Mutating a minibinder against 6-hydroxypseudooxynicotine dehydrogenase subunit beta

The target is the beta subunit of the 6-hydroxypseudooxynicotine dehydrogenase complex from Actinomycetes.

Target sequence: MGNDQHHSATTLRVNGKPHTLTVDHRRVLLDLLREDLGLTGAKKGCDHGQCGACTVLVDGRRVNSCLLFAVALDGCEVTTVEGLSGDGEEPHPLQRAFLERDAFQCGYCTPGQICSAVGVLAEAAAGHPSHVTAPGAPSGEPVPLDRDEIRERLSGNLCRCGAYPRIAEAVEDVIP

Starting binder sequence: NSNEKYGKISEEKLVEAAKELGVSDEDIEYAISQAKYYARQSGLPYGFMLMNFFMDAPLELSSDKLHKFYKKFN

The predicted pose of the binder on its target:
């Protein structure tokens, strides 16, 4: 006899696969991914959004999975680092670029950095400004991602191992 | 989907519900500040992010309050 008033049935897609689970209202997405689904790429860091190690994509938008409650994600699509390459095809271009640039040391922040970078590319392509985007930039046009733009947009993903310059290089490599 | 559904809920309604459940003014200001930051960064709707930060609100007994908060909008 569970406490059904504290649980809800929630359906979300994770890496293209639908999951229907009865989840406690307190269950955060990060814990669901790691413990219920065995997707351990996203890492538990600070649990309050300060480090970014838990970053995933929700409906294509980068967000800290430790900040989201699973019951609030009904009908949403979640992509983790494991799902970026699709059904086992070629690595995502950012995954390849990270490897080619050695854009990691211990690798703990790497899954979150890659997911965040995917979101950053989409944001810039959609014309979303950052704090360093020049005033008066044309609205609705892609924002060119120079090194300052990349650093500003990724500042929420901490890298304690000092791999940040190589991370920026990897992102630059995939810009058309 | 739920991020669009919650994104249509006004800040005022979310704040009112949080106050009714005893969330302090300090925690409300924190949640608003964080929701604005993460909504801007991610592009996810502000109301969706604010909903999530209010569900992170205080106390072991907050399981019951969290449930009541969630059910108010579902």
């Amino acid at each position: 006899m569970g406490n059904d008033q504290h649980h809800s049935a929630t359906t979300l897609r994770v890496n293209g696969k639908p999951h229907t689970l009865t989840v406690d209202h307190r269950r955060v997405l990060l814990d669901l991914l790691r413990e219920d689904l065995g997707l351990t790429g996203a890492k538990k860091g600070c649990d309050h959004g300060q480090c970014g190690a838990c970053t995933v994509l929700v409906d294509g938008r980068r967000v800290n999975s430790c900040l989201l409650f699973a019951v609030a994600l009904d009908g949403c699509e979640v992509t983790t680092v494991e799902g970026l390459s699709g059904d086992g095809e070629e690595p995502h271009p950012l995954q390849r670029a990270f490897l080619e640039r050695d854009a990691f040391q211990c690798g703990y922040c790497t899954p979150g950095q890659i997911c965040s970078a995917v979101g950053v590319l989409a944001e810039a392509a959609a014309g979303h400004p950052s704090h360093v985007t020049a005033p008066g930039a044309p609205s609705g046009e892609p924002v060119p991602l120079d090194r300052d733009e990349i650093r500003e947009r990724l500042s929420g993903n901490l890298c304690r191992c000092g791999a940040y310059p190589r991370i920026a290089e990897a992102v630059e490599d995939v810009i058309p | 989907n739920s991020n669009e559904k919650y994104g249509k809920i006004s800040e005022e309604k979310l704040v009112e519900a949080a106050k009714e459940l005893g969330v302090s003014d300090e925690d409300i200001e924190y949640a608003i500040s964080q929701a604005k930051y993460y909504a801007r960064q991610s592009g996810l709707p502000y109301g969706f992010m604010l909903m999530n930060f209010f569900m992170d609100a205080p106390l072991e007994l907050s399981s019951d309050k969290l449930h009541k908060f969630y059910k108010k909008f579902n």

All structures and outcomes described here were predicted by a model, and none was measured in an experiment.

Design 1 introduced L44V, M49R and L66F into the starting binder, the first baseline, and gave a large predicted loss. L44 had rested against target R61 and V63, M49 against target V63 and L68, and L66 against target H25 and R26. The mutant could not be placed reliably, so the cause is uncertain, but a charged arginine would seem ill suited to the nonpolar V63 and L68.

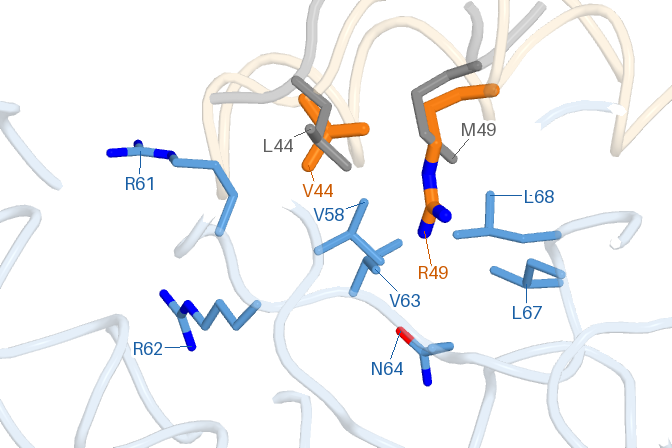
M49R and L44V overlaid on the baseline pose near target R61, V63 and L68, with old side chains gray, new ones orange and target residues blue. Dashes in these pictures mark polar contacts in a single prediction; the description keeps to bonds found in a majority of the models.

With Y38E and P45A, design 2 had lower predicted affinity. Y38, in the third helix, had hydrogen-bonded to the backbone of target G49 and touched target L67. Glutamate kept only the L67 contact, and binder N3 also lost its bond to target D59. Neither residue at loop position 45 made lasting contact.

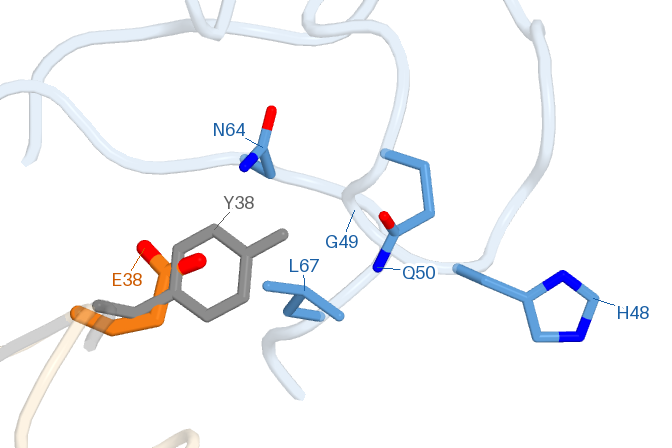
Y38E beside target G49 and L67.

Design 3 combined D56K and H67Y, and predicted affinity increased. In the fourth helix, D56 had only touched target F69. Lysine added a salt bridge to target D47 and hydrogen bonds to the backbone of target D47 and C66, so a positive charge plausibly suited this acidic spot. In the fifth helix, tyrosine traded the histidine's bonds to target Q5 and H25 for bonds to D24 and R26, while lying against H6 and H25. Both mutations entered the baseline.

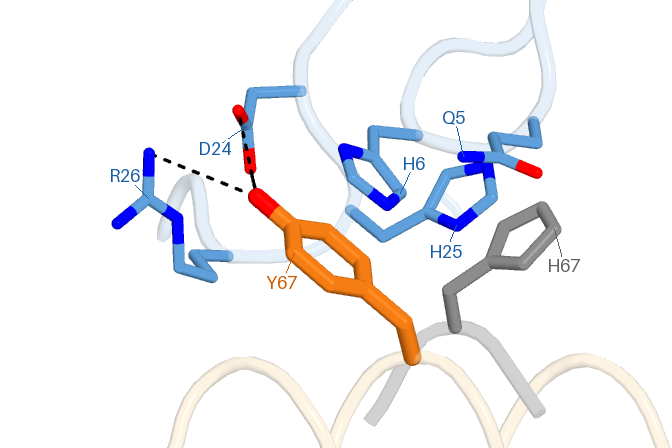
H67Y among target H6, D24, H25 and R26.

Q41D and S42D, in design 4, were computed to be strongly unfavorable. At the end of the third helix, Q41 had leaned on target R62, and the backbone of S42 had bonded to target R61. Aspartates might appear to complement these arginines, but no dependable pose emerged. Repulsion from nearby target E123 is one possibility.

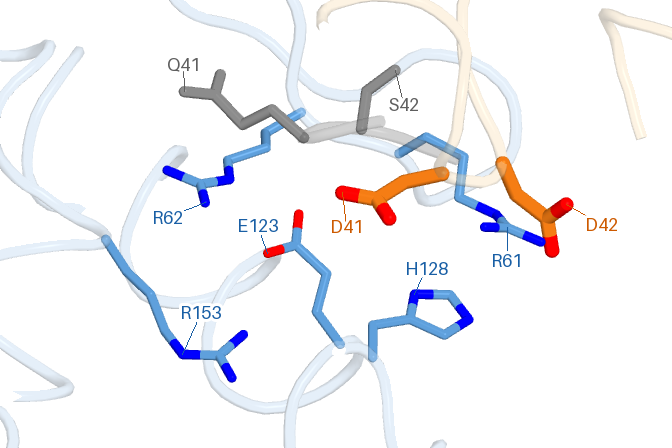
Q41D and S42D overlaid on the baseline pose near target R61, R62 and E123.

Design 5 carried N52R and K56E, and predicted affinity fell sharply. N52 had fitted against target L68 and bonded to the backbone of target F69. The model found no convincing complex. Arginine may have been too long for that site, and glutamate would have set a negative charge where lysine had paired with target D47.

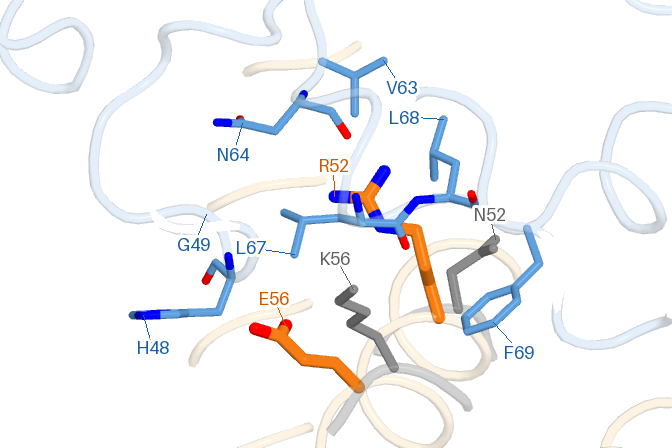
K56E and N52R overlaid on the baseline pose near target L67, L68 and F69.

G43S and K56H were together predicted to be very harmful in design 6, whose binding mode remained unresolved. Histidine is shorter than lysine and mostly uncharged, so it may not have replaced the bonds to target D47 and C66. G43 had only grazed target R61, although its loop may have needed glycine's flexibility.

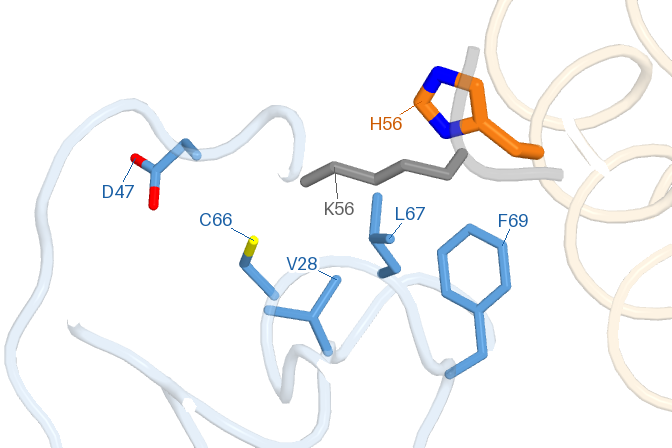
K56H near target D47, C66 and F69.

Design 7 made S42N and M51F, for a predicted gain. Asparagine kept the backbone bond to target R61 and added both a contact with target R62 and a bond to its backbone. In the fourth helix, phenylalanine settled against target A72, which methionine had scarcely reached. Binder K56 lost its salt bridge, suggesting that this pairing was not essential. Both mutations were carried forward.

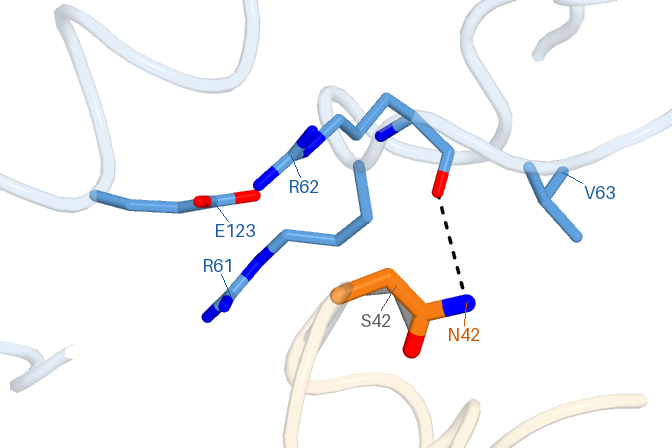
S42N beside target R61, R62 and V63.

For design 8, with S2F, N3K and N42S, predicted affinity was much lower. S2 had formed hydrogen bonds with the backbone of target D74, whereas phenylalanine only touched target C76. K3 gave up the asparagine's bond to target D59 and sat near target R61, where like charges probably repelled. Serine at 42 lost the bonds to target R61 and R62.

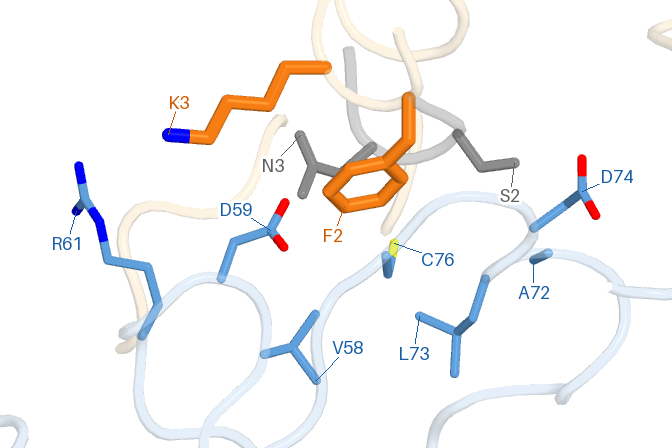
S2F and N3K near target D59, R61, D74 and C76.

Design 9 combined Y38E, N42S and Y67H and left predicted affinity essentially unchanged. E38 and S42 again gave up hydrogen bonds to the target. Y67 had made no hydrogen bonds in this baseline, however, while histidine bonded to target H6 and H25, which may have offset those losses.

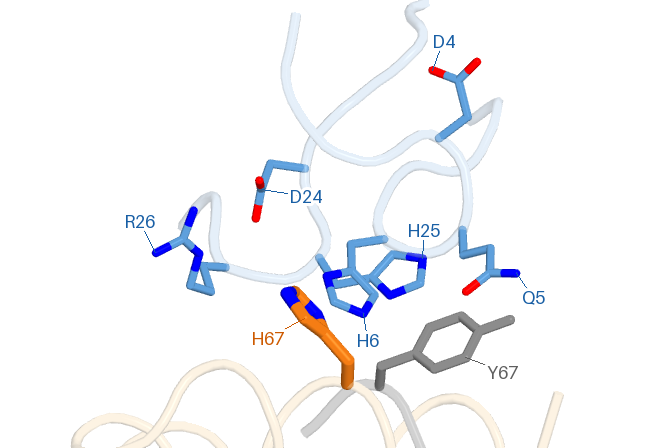
Y67H among target H6, H25 and R26.

Design 10 reverted two positions, F51M and Y67H, and the predicted loss was large. No trustworthy pose was obtained. Because the previous design had tolerated H67, losing the ring against target A72 is a plausible cause, although the other mutations differed and neither reversion was tested alone.

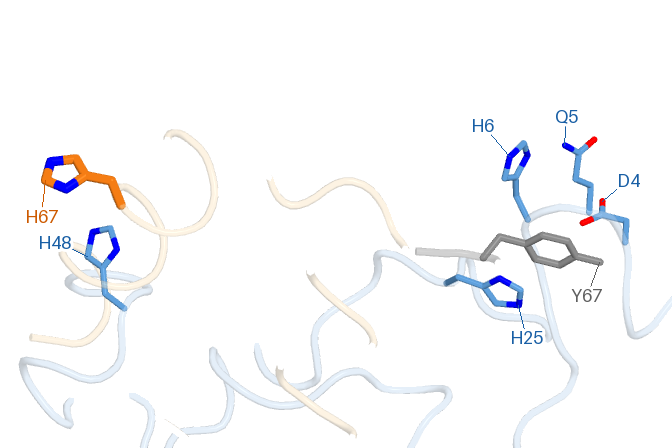
Y67H overlaid on the baseline pose near target Q5, H6 and H25.

G43E, N52Y and Y67E, in design 11, decreased predicted affinity steeply and left the binder's placement uncertain. A bulky residue had once more replaced N52 beside target L68 and F69, and the loop near target R61 had again lost its glycine. Glutamate at 67 also offered no ring to lay against target H6 and H25. Any of these could have contributed.

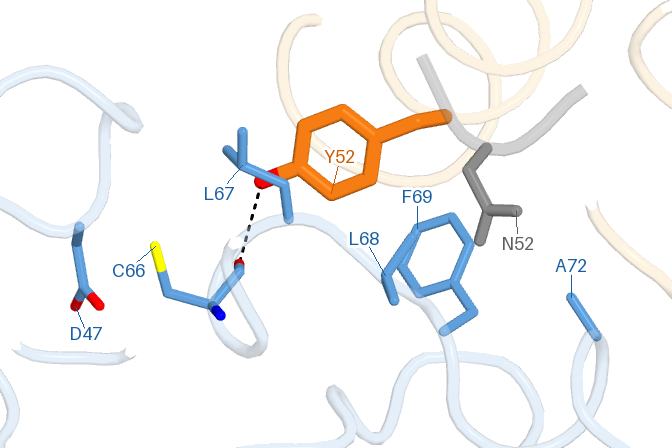
N52Y near target L67, L68 and F69.

Design 12 introduced N1Q, Q41R and Y70F, which were computed to be favorable. Where Q41 had simply touched target R62, arginine reached a salt bridge with target E152 and bonded to the backbone of target E152 and R153. This probably outweighed its closeness to the positive R62. Q1 lost the asparagine's bond to target D59, while F70 stayed against target H25 and V71 but no longer met S8. All three joined the baseline.

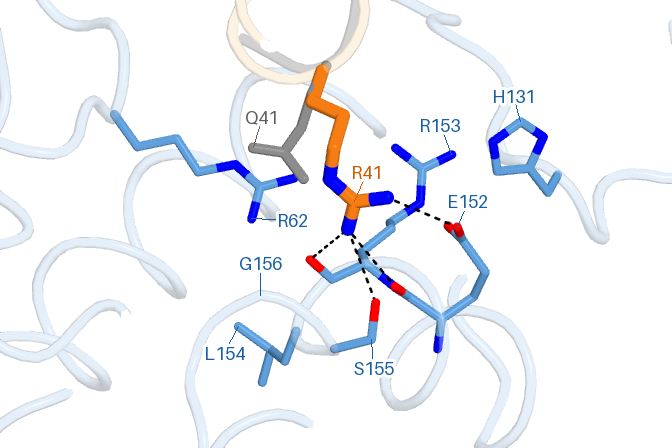
Q41R near target R62, E152 and R153.

L59F and L66I were predicted to be harmful in design 13. L66, in the fifth helix, had spanned target H25, R26 and F69, but isoleucine reached only R26, perhaps because it branches closer to the backbone. Position 59 had no persistent target contact with either side chain, so any effect there was presumably indirect.

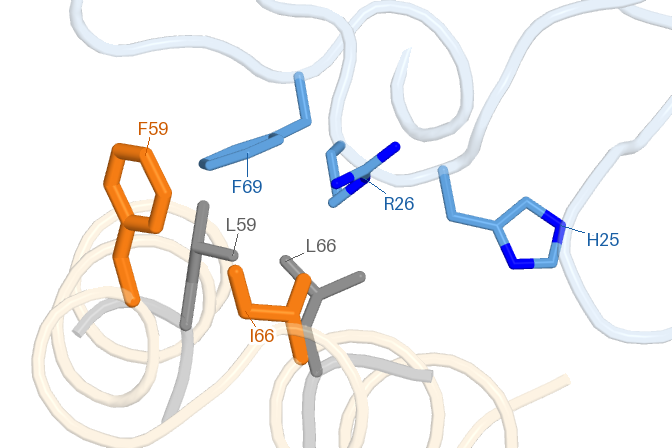
L66I and L59F, with target H25, R26 and F69.

Design 14, with F53Y, S63N and Y67M, produced a large predicted loss. Tyrosine at 53 hardly met target L67, a nonpolar partner that phenylalanine had contacted. N63 preserved the serine's bond to target R26. Methionine still touched target H6 and H25 but lacked the hydroxyl with which Y67 could bond to D24 and R26, as it had in this baseline. Farther away, binder R41 lost its salt bridge.

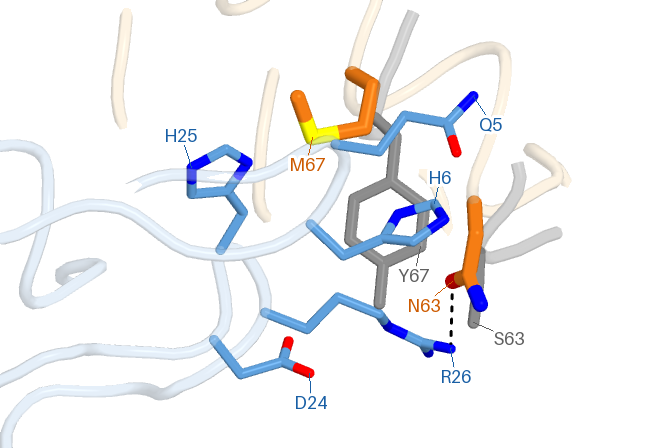
Y67M and S63N near target D24, H25 and R26.

Design 15 made Q1N, Y6W and R40H, and predicted affinity was far lower. The local changes explained little: position 1 remained loosely engaged, tryptophan touched target A72 as tyrosine had, and histidine lost only a glancing contact with target H131. Elsewhere, binder M49 left target V63 and binder Y67 lost target H6 and its bond to D24, hinting at a shifted fit.

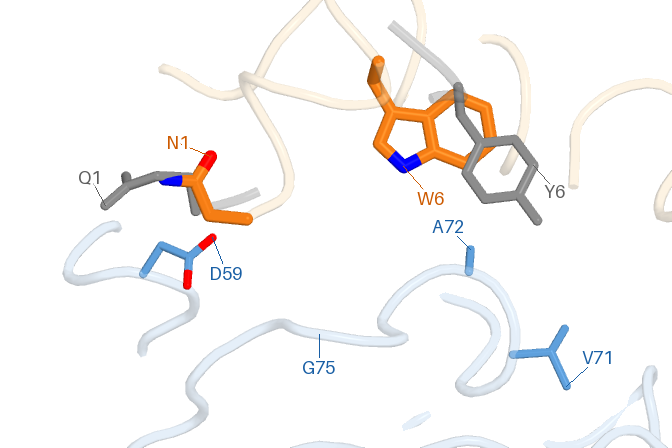
Q1N and Y6W near target D59, A72 and G75.

R41N and K56R, in design 16, were computed to be highly unfavorable. Short, neutral asparagine lost the salt bridge and backbone bonds at target E152 and R153. R56 gained bonds to the backbone of target D47 and C66, where the baseline lysine had only touched target F69. The loss at 41 is the likelier cause, though binder L66 and Y67 also shed contacts.

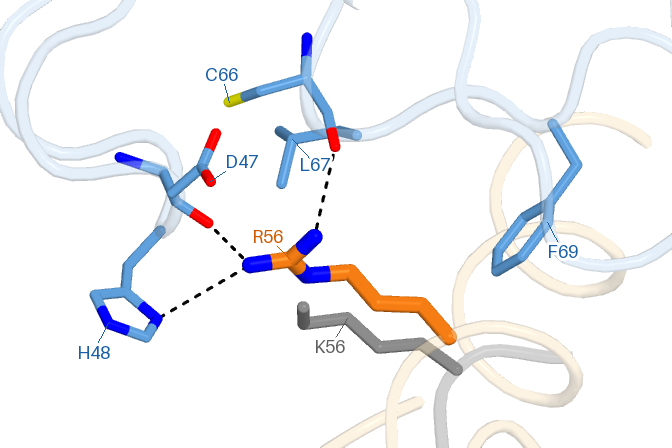
K56R beside target D47, C66 and F69.

The best binder overall was design 12, carrying N1Q, Q41R, S42N, M51F, D56K, H67Y and Y70F. Its interface was modelled with confidence, and its predicted affinity was much higher than that of the starting binder.

Final sequence: QSNEKYGKISEEKLVEAAKELGVSDEDIEYAISQAKYYARRNGLPYGFMLFNFFMKAPLELSSDKLYKFFKKFN

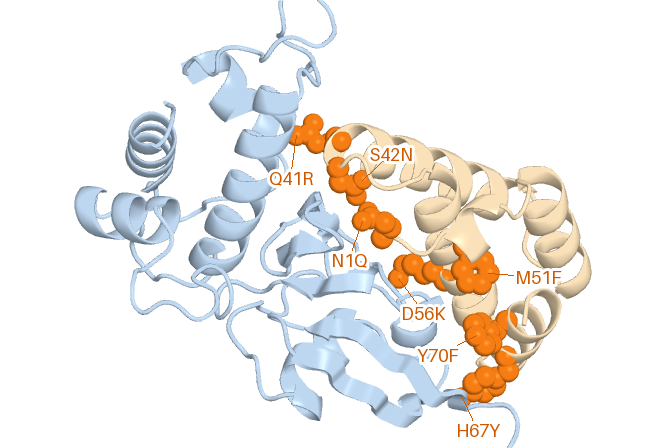
The final complex, with the target pale blue, the binder pale orange and the mutated side chains as orange spheres.

Since mutations were always made in groups, the preferences at single positions are inferences. The predictions favor a largely nonpolar center, with binder L44, F48, M49, F51, F53 and M55 covering target V63, L67, L68, F69, A72 and L73, and a compact N52 bonding to the target backbone. On one flank, they favor a long, positive R41 reaching target E152, followed by N42 and G43 beside target R61 and R62. On the other, they favor L66, F70 and a polar ring at 67, tyrosine or possibly histidine, around target H25. Lysine was the favored residue at 56, even without a lasting salt bridge.

The predictions argue against charge in the nonpolar center, bulk at 52, an acidic pair at 41 and 42, a positive residue at 3 near target R61, and replacing the lysine at 56 or the glycine at 43.